Nanobody mutations against a Rhodococcus DUF3846 protein

The target is a DUF3846 domain-containing protein from Rhodococcus.

Target sequence: MPVHGMRIDVDGTVGEVELDADSNGVDGALRDVIKCDAVRPLFLAPEIVLWLNEDAIPTGDLALNQRATAIAAAHGFAASPCFGVAVLTGLDGDDVVSLTDEQKSSLLEIAHT

Starting nanobody: QVQLVETGGGLVQPGGSLRLSCTASGFTVNKYFMNWVRQAPGKGLEWLSGITAKKGIKYYADSVKGRFTISRDNAKNTLYLQMNSLQPDDTAVYFCARVDYSRDQGPTTYWGQGTQVTVSS

Predicted structure:
């Protein structure tokens, strides 16, 4: 069953993303969307994860993601700017799950402030 | 031990300027990703600017781009934030922060104590 997350591009575009976990797992789907060799989770809350390119930090080779940086800051990671494409998903224990509609709405409000 | 001490805050009128300093001890500032962050009264933390290790590539939040400038002086082991065209909504406690990244963990952040900036008529 696909995981429905939120993708935030460096130009500020925010959209829903479908992560097909049946093929290469959620990790493979995340790598494809983010266009990287490895992803790194940032645990924004017990139930919300922000996924980023592991290698982008702290090189400065990728563009700053203003909206992802604002979301991370709102969840206590204010000194950790985000670079490149970012993906938000839910978390249930160790399982990556879809964001709820309430979670999407809350995250969108932070992203557009 | 890592220590960061901010100075240079104070009261300034709208349209004014201030330069904040962050003096580091226990490490060399040009070896780490260094950041400025603020917290306005009753609000969460807001990332403002960062400067990368080594190459010193500078990044700015859209809210301060064109008004604030990050810099460092490696000889004095000090990070700076030049703030121009200050407005009342820039009123906040300003922190400098060092961020370490680990392959196996999320970022580790070392904070200074903060310095108060108040912009008021």
């Amino acid at each position: 069953m696909p995981v429905h997350g939120m993708r935030i591009d460096v130009d500020g575009t925010v959209g829903e993303v479908e992560l097909d976990a049946d093929s290469n797992g959620v990790d493979g789907a995340l790598r494809d969307v983010i266009k990287c060799d490895a992803v790194r989770p940032l645990f924004l809350a017990p139930e919300i994860v922000l996924w980023l390119n592991e290698d982008a930090i702290p090189t400065g080779d990728l563009a700053l993601n203003q909206r992802a940086t604002a979301i991370a800051a709102a969840h206590g990671f204010a000194a950790s700017p985000c670079f490149g494409v970012a993906v938000l998903t839910g978390l249930d224990g160790d399982d990556v799950v879809s964001l709820t509609d309430e979670q999407k709405s809350s995250l969108l409000e932070i992203a557009h402030t | 031990q890592v220590q960061l001490v901010e100075t240079g805050g104070g009261l300034v009128q709208p349209g004014g300027s201030l330069r904040l300093s962050c003096t580091a001890s226990g490490f060399t500032v040009n070896k780490y990703f260094m950041n400025w962050v603020r917290q306005a009264p009753g609000k969460g933390l807001e990332w403002l600017s960062g400067i990368t290790a080594k190459k010193g590539i500078k990044y700015y939040a859209d809210s301060v781009k064109g008004r604030f400038t990050i810099s460092r002086d490696n000889a004095k082991n000090t990070l700076y934030l030049q703030m121009n065209s200050l407005q009342p909504d820039d009123t906040a406690v300003y922190f400098c922060a060092r961020v370490d990244y680990s392959r196996d963990q999320g970022p580790t952040t070392y904070w200074g104590q903060g310095t108060q900036v108040t912009v008021s008529s």

All structures and binding effects here come from computation, not experiment.

1. Problem: The binder's Asn35 hydrogen-bonds to the backbone of target Ala79, and its Val99 rests against that alanine. What follows from mutating asparagine 35 to tyrosine and valine 99 to alanine? Solution: A large predicted loss, so the starting design remains the current lead. No reliable binding arrangement emerges. Tyrosine may crowd Ala79 while alanine leaves a gap, but their effects cannot be separated.

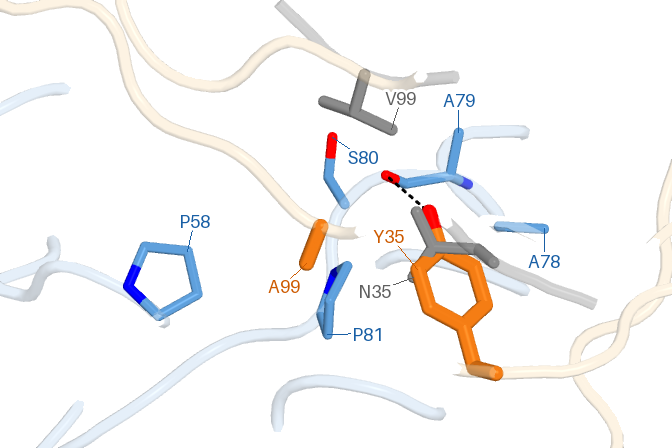
Asparagine 35 to tyrosine and valine 99 to alanine near target Ala79, with old side chains gray, new ones orange and target residues blue. Only one of the repeated predictions is pictured each time, with dashes for its possible hydrogen bonds; the text goes by what most predictions agree on, which may be fewer bonds.

2. Problem: Binder Thr52 grazes target Gly60, while Tyr59 hydrogen-bonds to that glycine's backbone and lies against target Leu64 and Phe83. How do threonine 52 to serine and tyrosine 59 to methionine fare? Solution: The variant ranks far lower and cannot be placed with confidence. Methionine is hydrophobic, but lacks the ring and hydroxyl that probably suit this patch.

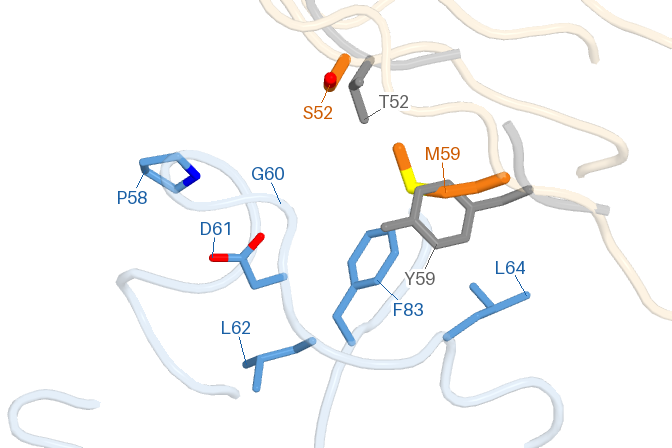
Tyrosine 59 to methionine and threonine 52 to serine, with target Gly60, Leu64 and Phe83.

3. Problem: Binder Ser102 has no lasting contact, and Thr109 sits against target Ala79. What about serine 102 to glutamate with threonine 109 to valine? Solution: Predicted binding is essentially unchanged, and neither mutation is kept. Glu102 makes a backbone hydrogen bond to target Arg40, and the similarly shaped valine preserves the packing. Binder Asn35 loses its bond to target Ala79, perhaps offsetting the new one.

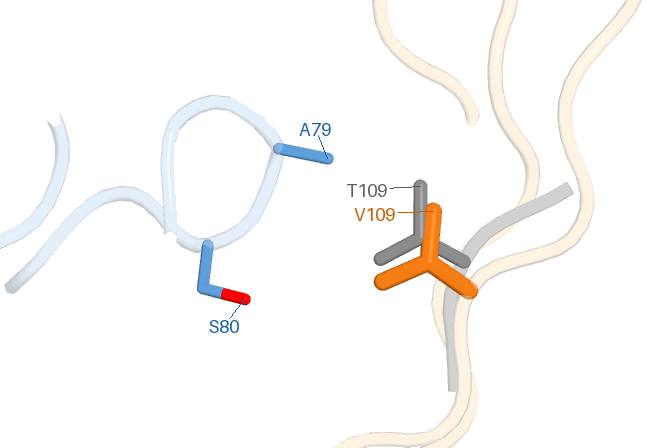
Threonine 109 to valine beside target Ala79 and Ser80.

4. Problem: Binder Ala97 just reaches target Ala79, and Tyr101 leans on target Ile57. What comes of alanine 97 to leucine and tyrosine 101 to valine? Solution: By the model, this variant is far less likely to bind. Its placement is uncertain. Leucine may need more room than exists, and valine may fall short of target Ile57.

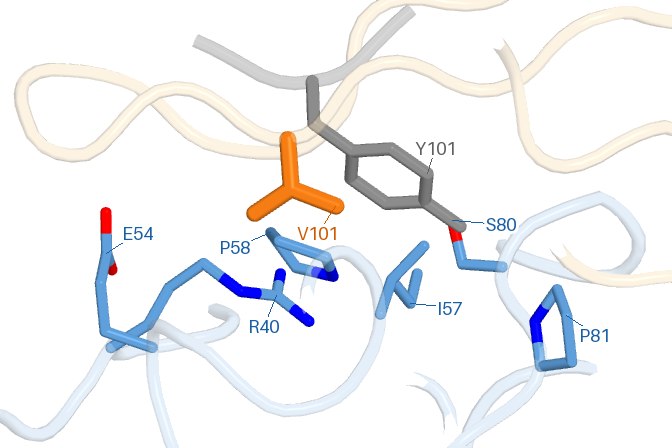
Tyrosine 101 to valine near target Ile57 and Pro58.

5. Problem: Binder Gly106, in the CDR3 loop, has no consistent partner on the target. Does glycine 106 to proline matter? Solution: It brings a predicted gain and becomes the current lead. Proline has no steady partner either, but binder Thr52 now meets target Pro58, and Tyr101 hydrogen-bonds to the backbone of target Pro81. Binder Pro107 leaves target Leu42, and Asp104 approaches the similarly charged target Glu54. Proline restricts the backbone, so it may stabilize a useful loop shape.

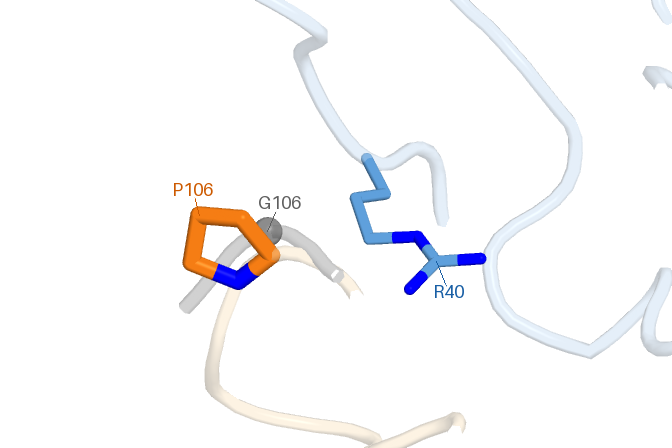
Glycine 106 to proline, with target Arg40.

6. Problem: Binder Tyr59 covers target Leu64 and Phe83, Ala97 skims target Ala79, and Thr109 skims target Ala79 and Ser80. What happens with tyrosine 59 to aspartate, alanine 97 to isoleucine and threonine 109 to tyrosine? Solution: Predicted binding is greatly reduced, with no dependable complex. A charge beside hydrophobic residues is plausibly costly, as is extra bulk around target Ala79.

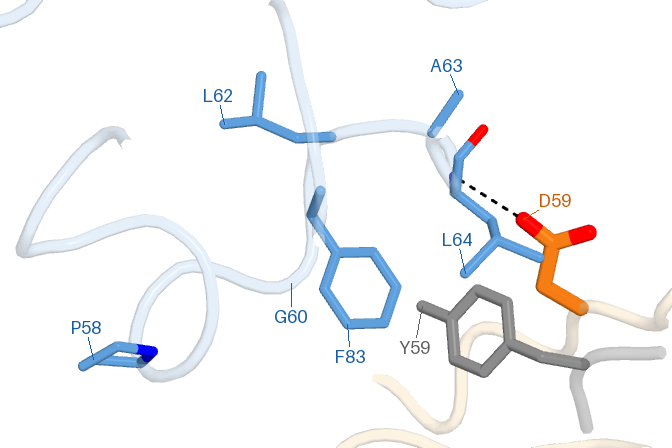
Tyrosine 59 to aspartate near target Leu64 and Phe83.

7. Problem: Binder Gln105 brushes target Arg40, as Thr109 does target Ala79 and Ser80. Where do glutamine 105 to leucine and threonine 109 to valine rank? Solution: About level with the current lead, which stays. Valine settles against target Ala79, while leucine finds no regular partner. Neither original polar group seems to contribute much.

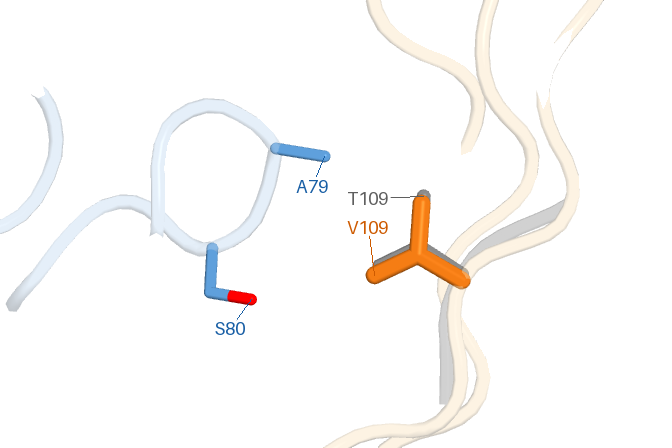
Threonine 109 to valine, with target Ala79 and Ser80.

8. Problem: In the current lead, Asn35 only lightly contacts target Ala79 and Pro81. What does asparagine 35 to methionine do alone? Solution: The variant is predicted to bind far worse, and no trustworthy arrangement is found. Light contact does not mean a position is free to change: this site probably needs a compact polar side chain near the target backbone.

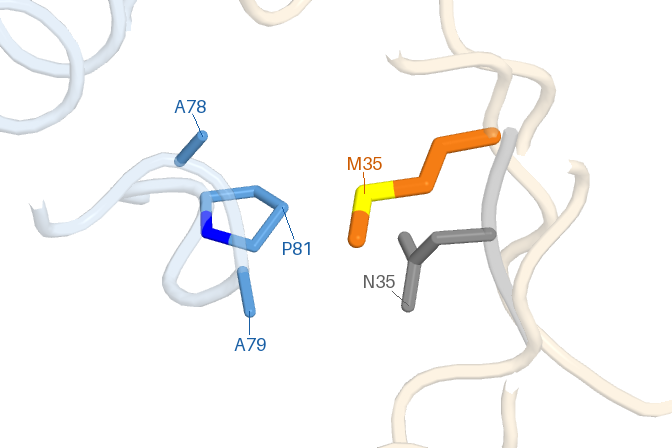
Asparagine 35 to methionine beside target Ala78, Ala79 and Pro81.

9. Problem: Binder Phe33 lies on target Pro58 and Pro81. Binder Tyr101 contacts target Ile57 and Pro58 and hydrogen-bonds to the Pro81 backbone. How do phenylalanine 33 to glycine and tyrosine 101 to tryptophan compare? Solution: The variant ranks lower. Tryptophan spreads over target Arg40, Ile57 and Ser80, and binder Pro107 regains target Leu42, but glycine holds nothing steadily. Losing the ring packing on the prolines, along with tyrosine's bond, may outweigh these additions.

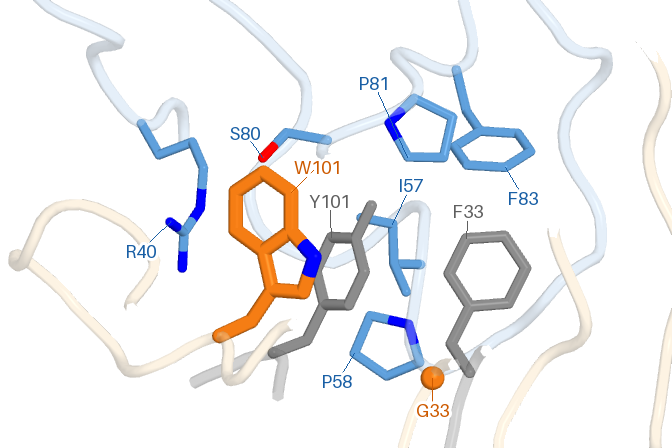
Tyrosine 101 to tryptophan and phenylalanine 33 to glycine, with target Ile57, Pro58 and Pro81.

10. Problem: Binder Tyr59 rests on target Leu64 and Phe83, Arg103 forms a salt bridge with target Glu54, and Asp104 sits near that same acid. What results from tyrosine 59 to tryptophan, arginine 103 to lysine and aspartate 104 to asparagine? Solution: A predicted loss. Tryptophan contacts target Gly60 and Phe83 and hydrogen-bonds to the Leu62 backbone, while lysine and asparagine are disengaged. Binder Phe33 and Thr52 leave target Pro58, and Tyr60 loses its bond to target Gln66. Easing the charge repulsion apparently cannot repay these losses.

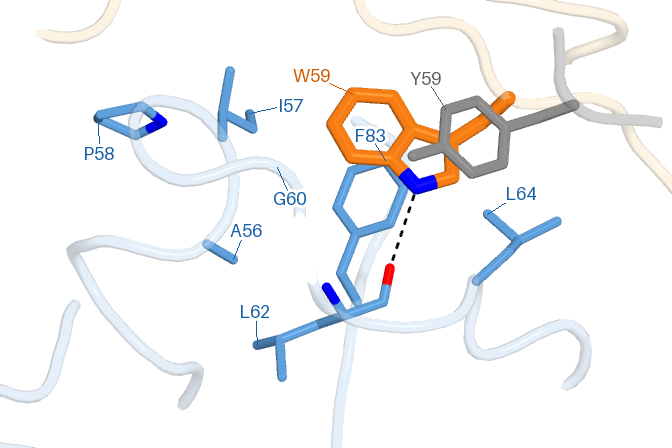
Tyrosine 59 to tryptophan among target Gly60, Leu62, Leu64 and Phe83.

11. Problem: Binder Thr52 touches target Pro58 and Thr59, and Arg103 pairs with target Glu54. What about threonine 52 to methionine and arginine 103 to valine? Solution: Predicted binding is reduced. Methionine reaches target Phe83 instead, valine scarcely meets Glu54, and binder Phe33 and Tyr101 slip off target Pro58. The missing salt bridge or the disturbed packing could be responsible.

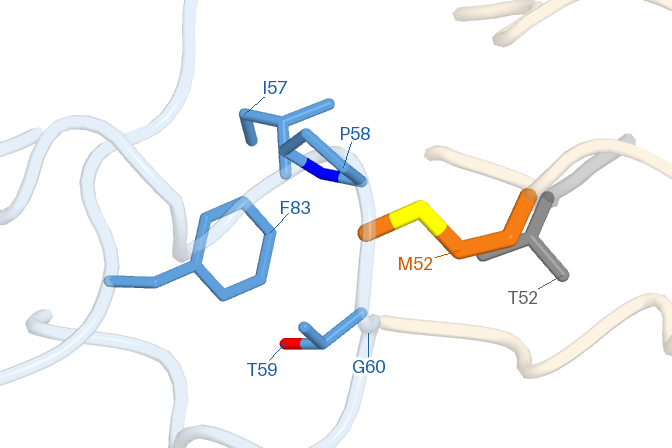
Threonine 52 to methionine near target Pro58, Thr59 and Phe83.

12. Problem: Binder Lys58 has no stable contact, Val99 presses on target Ala79, and Asp104 lies near target Glu54. How do lysine 58 to threonine, valine 99 to threonine and aspartate 104 to tyrosine fare? Solution: The variant ranks higher, and all three enter the current lead. Thr99 keeps the packing and hydrogen-bonds to the target Ala79 backbone, Tyr104 grazes target Glu54, and Thr58 stays unengaged. Binder Asn35 gains packing on Ala79 as Trp47 loses it. A hydroxyl without added bulk and relief from repulsion may both help, though neither is isolated.

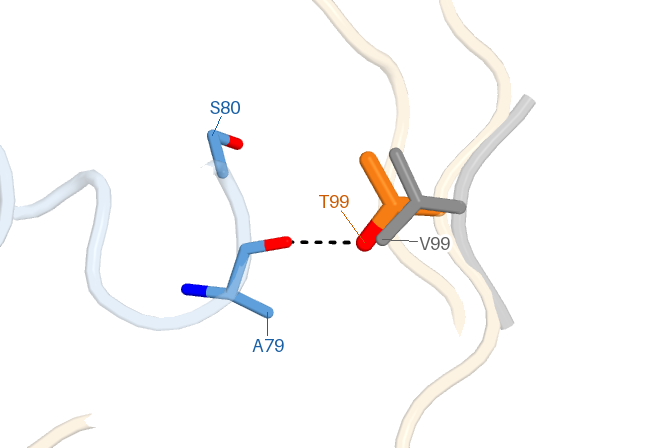
Valine 99 to threonine beside target Ala79 and Ser80.

13. Problem: Binder Thr109 still makes glancing contact with target Ala79 and Ser80. What does threonine 109 to valine do by itself? Solution: Predicted binding stays about the same, and the current lead stands. Valine again fits against target Ala79, suggesting that a methyl in place of the hydroxyl matters little here.

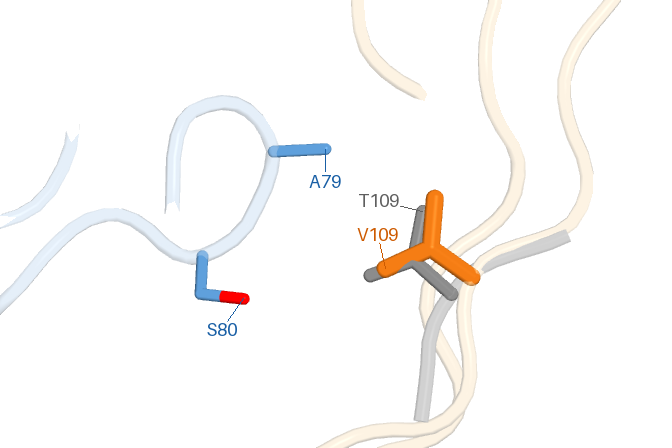
Threonine 109 to valine near target Ala79 and Ser80.

14. Problem: Binder Ser102 brushes target Arg40, and Thr109 skims target Ala79 and Ser80. What follows from serine 102 to glutamate and threonine 109 to proline? Solution: This variant is predicted to bind better and becomes the current lead. Glu102 only grazes target Arg40, as Pro109 does target Ala79. Binder Tyr104 gains a backbone hydrogen bond to target Glu54 and Trp111 reaches target Ala78, although Tyr101 loses its bond to target Pro81. The direct contacts do not explain the gain; a change in loop shape might.

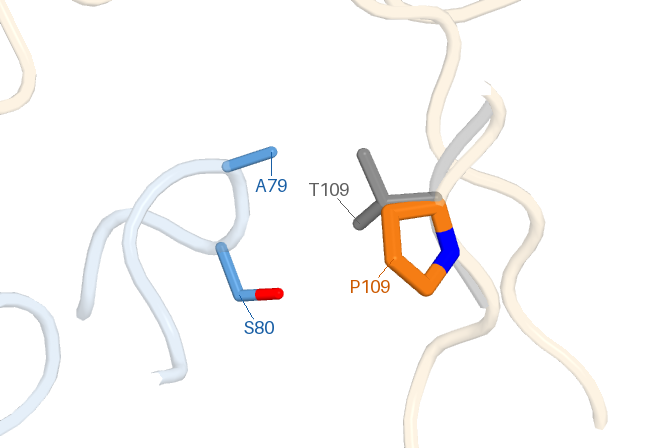
Threonine 109 to proline beside target Ala79 and Ser80.

15. Problem: Binder Thr99 hydrogen-bonds to the backbone of target Ala79. What is the effect of threonine 99 to leucine? Solution: A large predicted loss. Leucine lies against target Ala79 and Pro81, but the nanobody shifts, its Asn35 releasing Ala79 and its Phe33 leaving target Pro58. A larger side chain without a hydroxyl probably disrupts the close polar fit along this backbone.

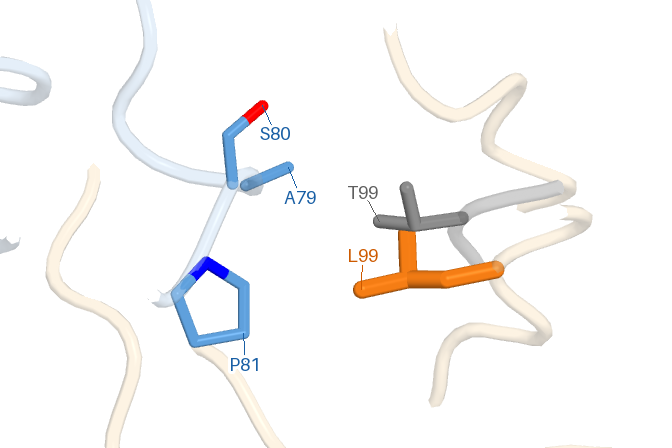
Threonine 99 to leucine, with target Ala79, Ser80 and Pro81.

16. Problem: Binder Tyr101 rests on target Ile57 and Pro58, while Tyr104 meets target Glu54 through packing and a backbone hydrogen bond. What about tyrosine 101 to phenylalanine and tyrosine 104 to glutamate? Solution: The model finds binding much less likely. The nanobody moves, putting Phe101 on target Pro58, Pro81 and Phe83 and leaving Glu104 without a partner. Binder Asp62 gains a salt bridge to target Arg67, but Asn35 loses its bond to target Ala79. Repulsion from Glu54 may contribute, as may the missing hydroxyl at 101.

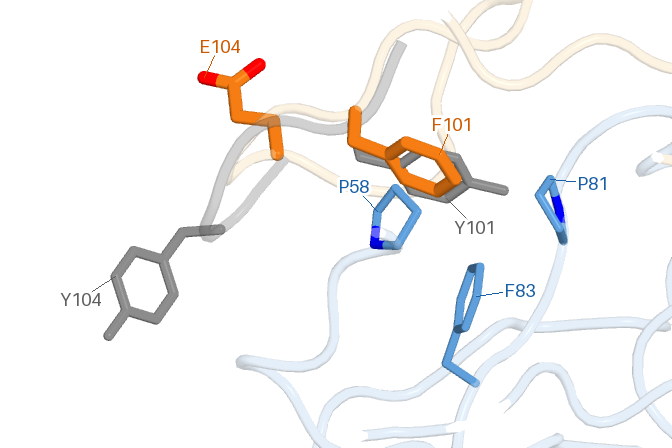
Tyrosine 101 to phenylalanine and tyrosine 104 to glutamate, with target Pro58, Pro81 and Phe83 and the old binder overlaid on the new pose.

17. Problem: Binder Tyr59 hydrogen-bonds to the backbones of target Gly60 and Leu62 and covers Leu64 and Phe83. Binder Pro107 contacts target Leu42 and Ser80. Where do tyrosine 59 to valine and proline 107 to threonine rank? Solution: Far lower than the current lead. Valine retains only target Phe83, and threonine disengages. Binder Tyr104 picks up target Arg40 and Pro41, but Asn35 loses its bond to target Ala79. Valine seems too short to replace tyrosine, and removing proline may loosen the loop.

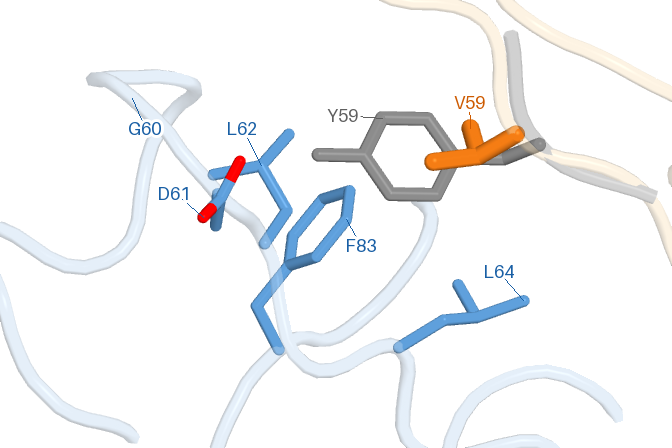
Tyrosine 59 to valine among target Gly60, Leu62, Leu64 and Phe83.

18. Problem: Binder Phe33 lies on target Pro58 and Pro81, Asn35 touches and hydrogen-bonds to target Ala79, and Arg103 contacts target Glu54 while forming a salt bridge with target Asp55. What comes of phenylalanine 33 to methionine, asparagine 35 to tryptophan and arginine 103 to asparagine? Solution: Predicted binding is sharply reduced, with no convincing placement. Tryptophan probably overfills position 35, though losing the ring at 33 or the charge at 103 could also matter.

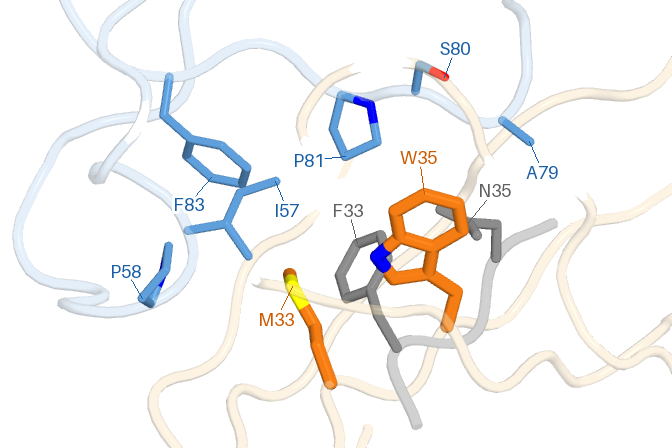
Asparagine 35 to tryptophan and phenylalanine 33 to methionine near target Pro58, Ala79 and Pro81.

Variant 14 is the best overall, ranking far higher than the start, with a confidently predicted interface. It carries lysine 58 to threonine, valine 99 to threonine, serine 102 to glutamate, aspartate 104 to tyrosine, glycine 106 to proline and threonine 109 to proline.

Final sequence: QVQLVETGGGLVQPGGSLRLSCTASGFTVNKYFMNWVRQAPGKGLEWLSGITAKKGITYYADSVKGRFTISRDNAKNTLYLQMNSLQPDDTAVYFCARTDYERYQPPTPYWGQGTQVTVSS

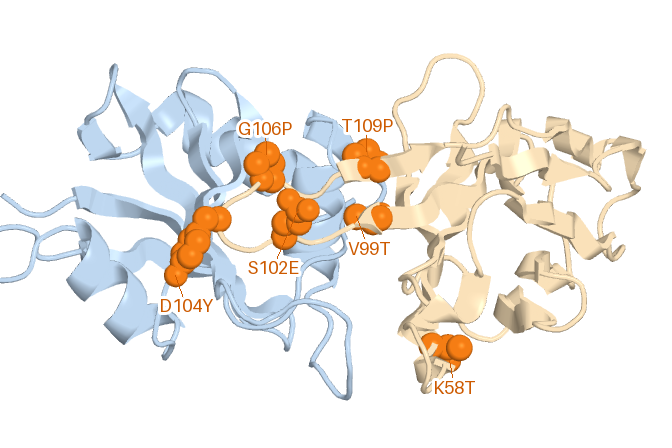
The final complex, with the target pale blue, the binder pale orange and side chains that differ from the start as orange spheres.

What does this target want from a binder? The predictions favor compact polar side chains, Asn35 and Thr99, that hydrogen-bond to the backbone of target Ala79. They favor aromatic rings nearby: Phe33 on target Pro58 and Pro81, Tyr101 on target Ile57 and Pro58, and Tyr59 on target Leu64 and Phe83, where it also bonds to the backbone. The binder's Val37, Leu45, Trp47 and Trp111 surround target Ala78, and its Tyr60 and Asp62 bond to target Gln66, though no variant tests these framework positions.

In CDR3, the predictions favor Arg103 and an uncharged Tyr104 beside the target's acidic Glu54 and Asp55, along with Pro106 and the pairing of Glu102 with Pro109, which probably act through loop shape. They disfavor extra bulk at 35 or 99. On the weaker evidence of combined mutations, they also disfavor enlarging Ala97, replacing the aromatic residues or Arg103, and placing an acid at 104.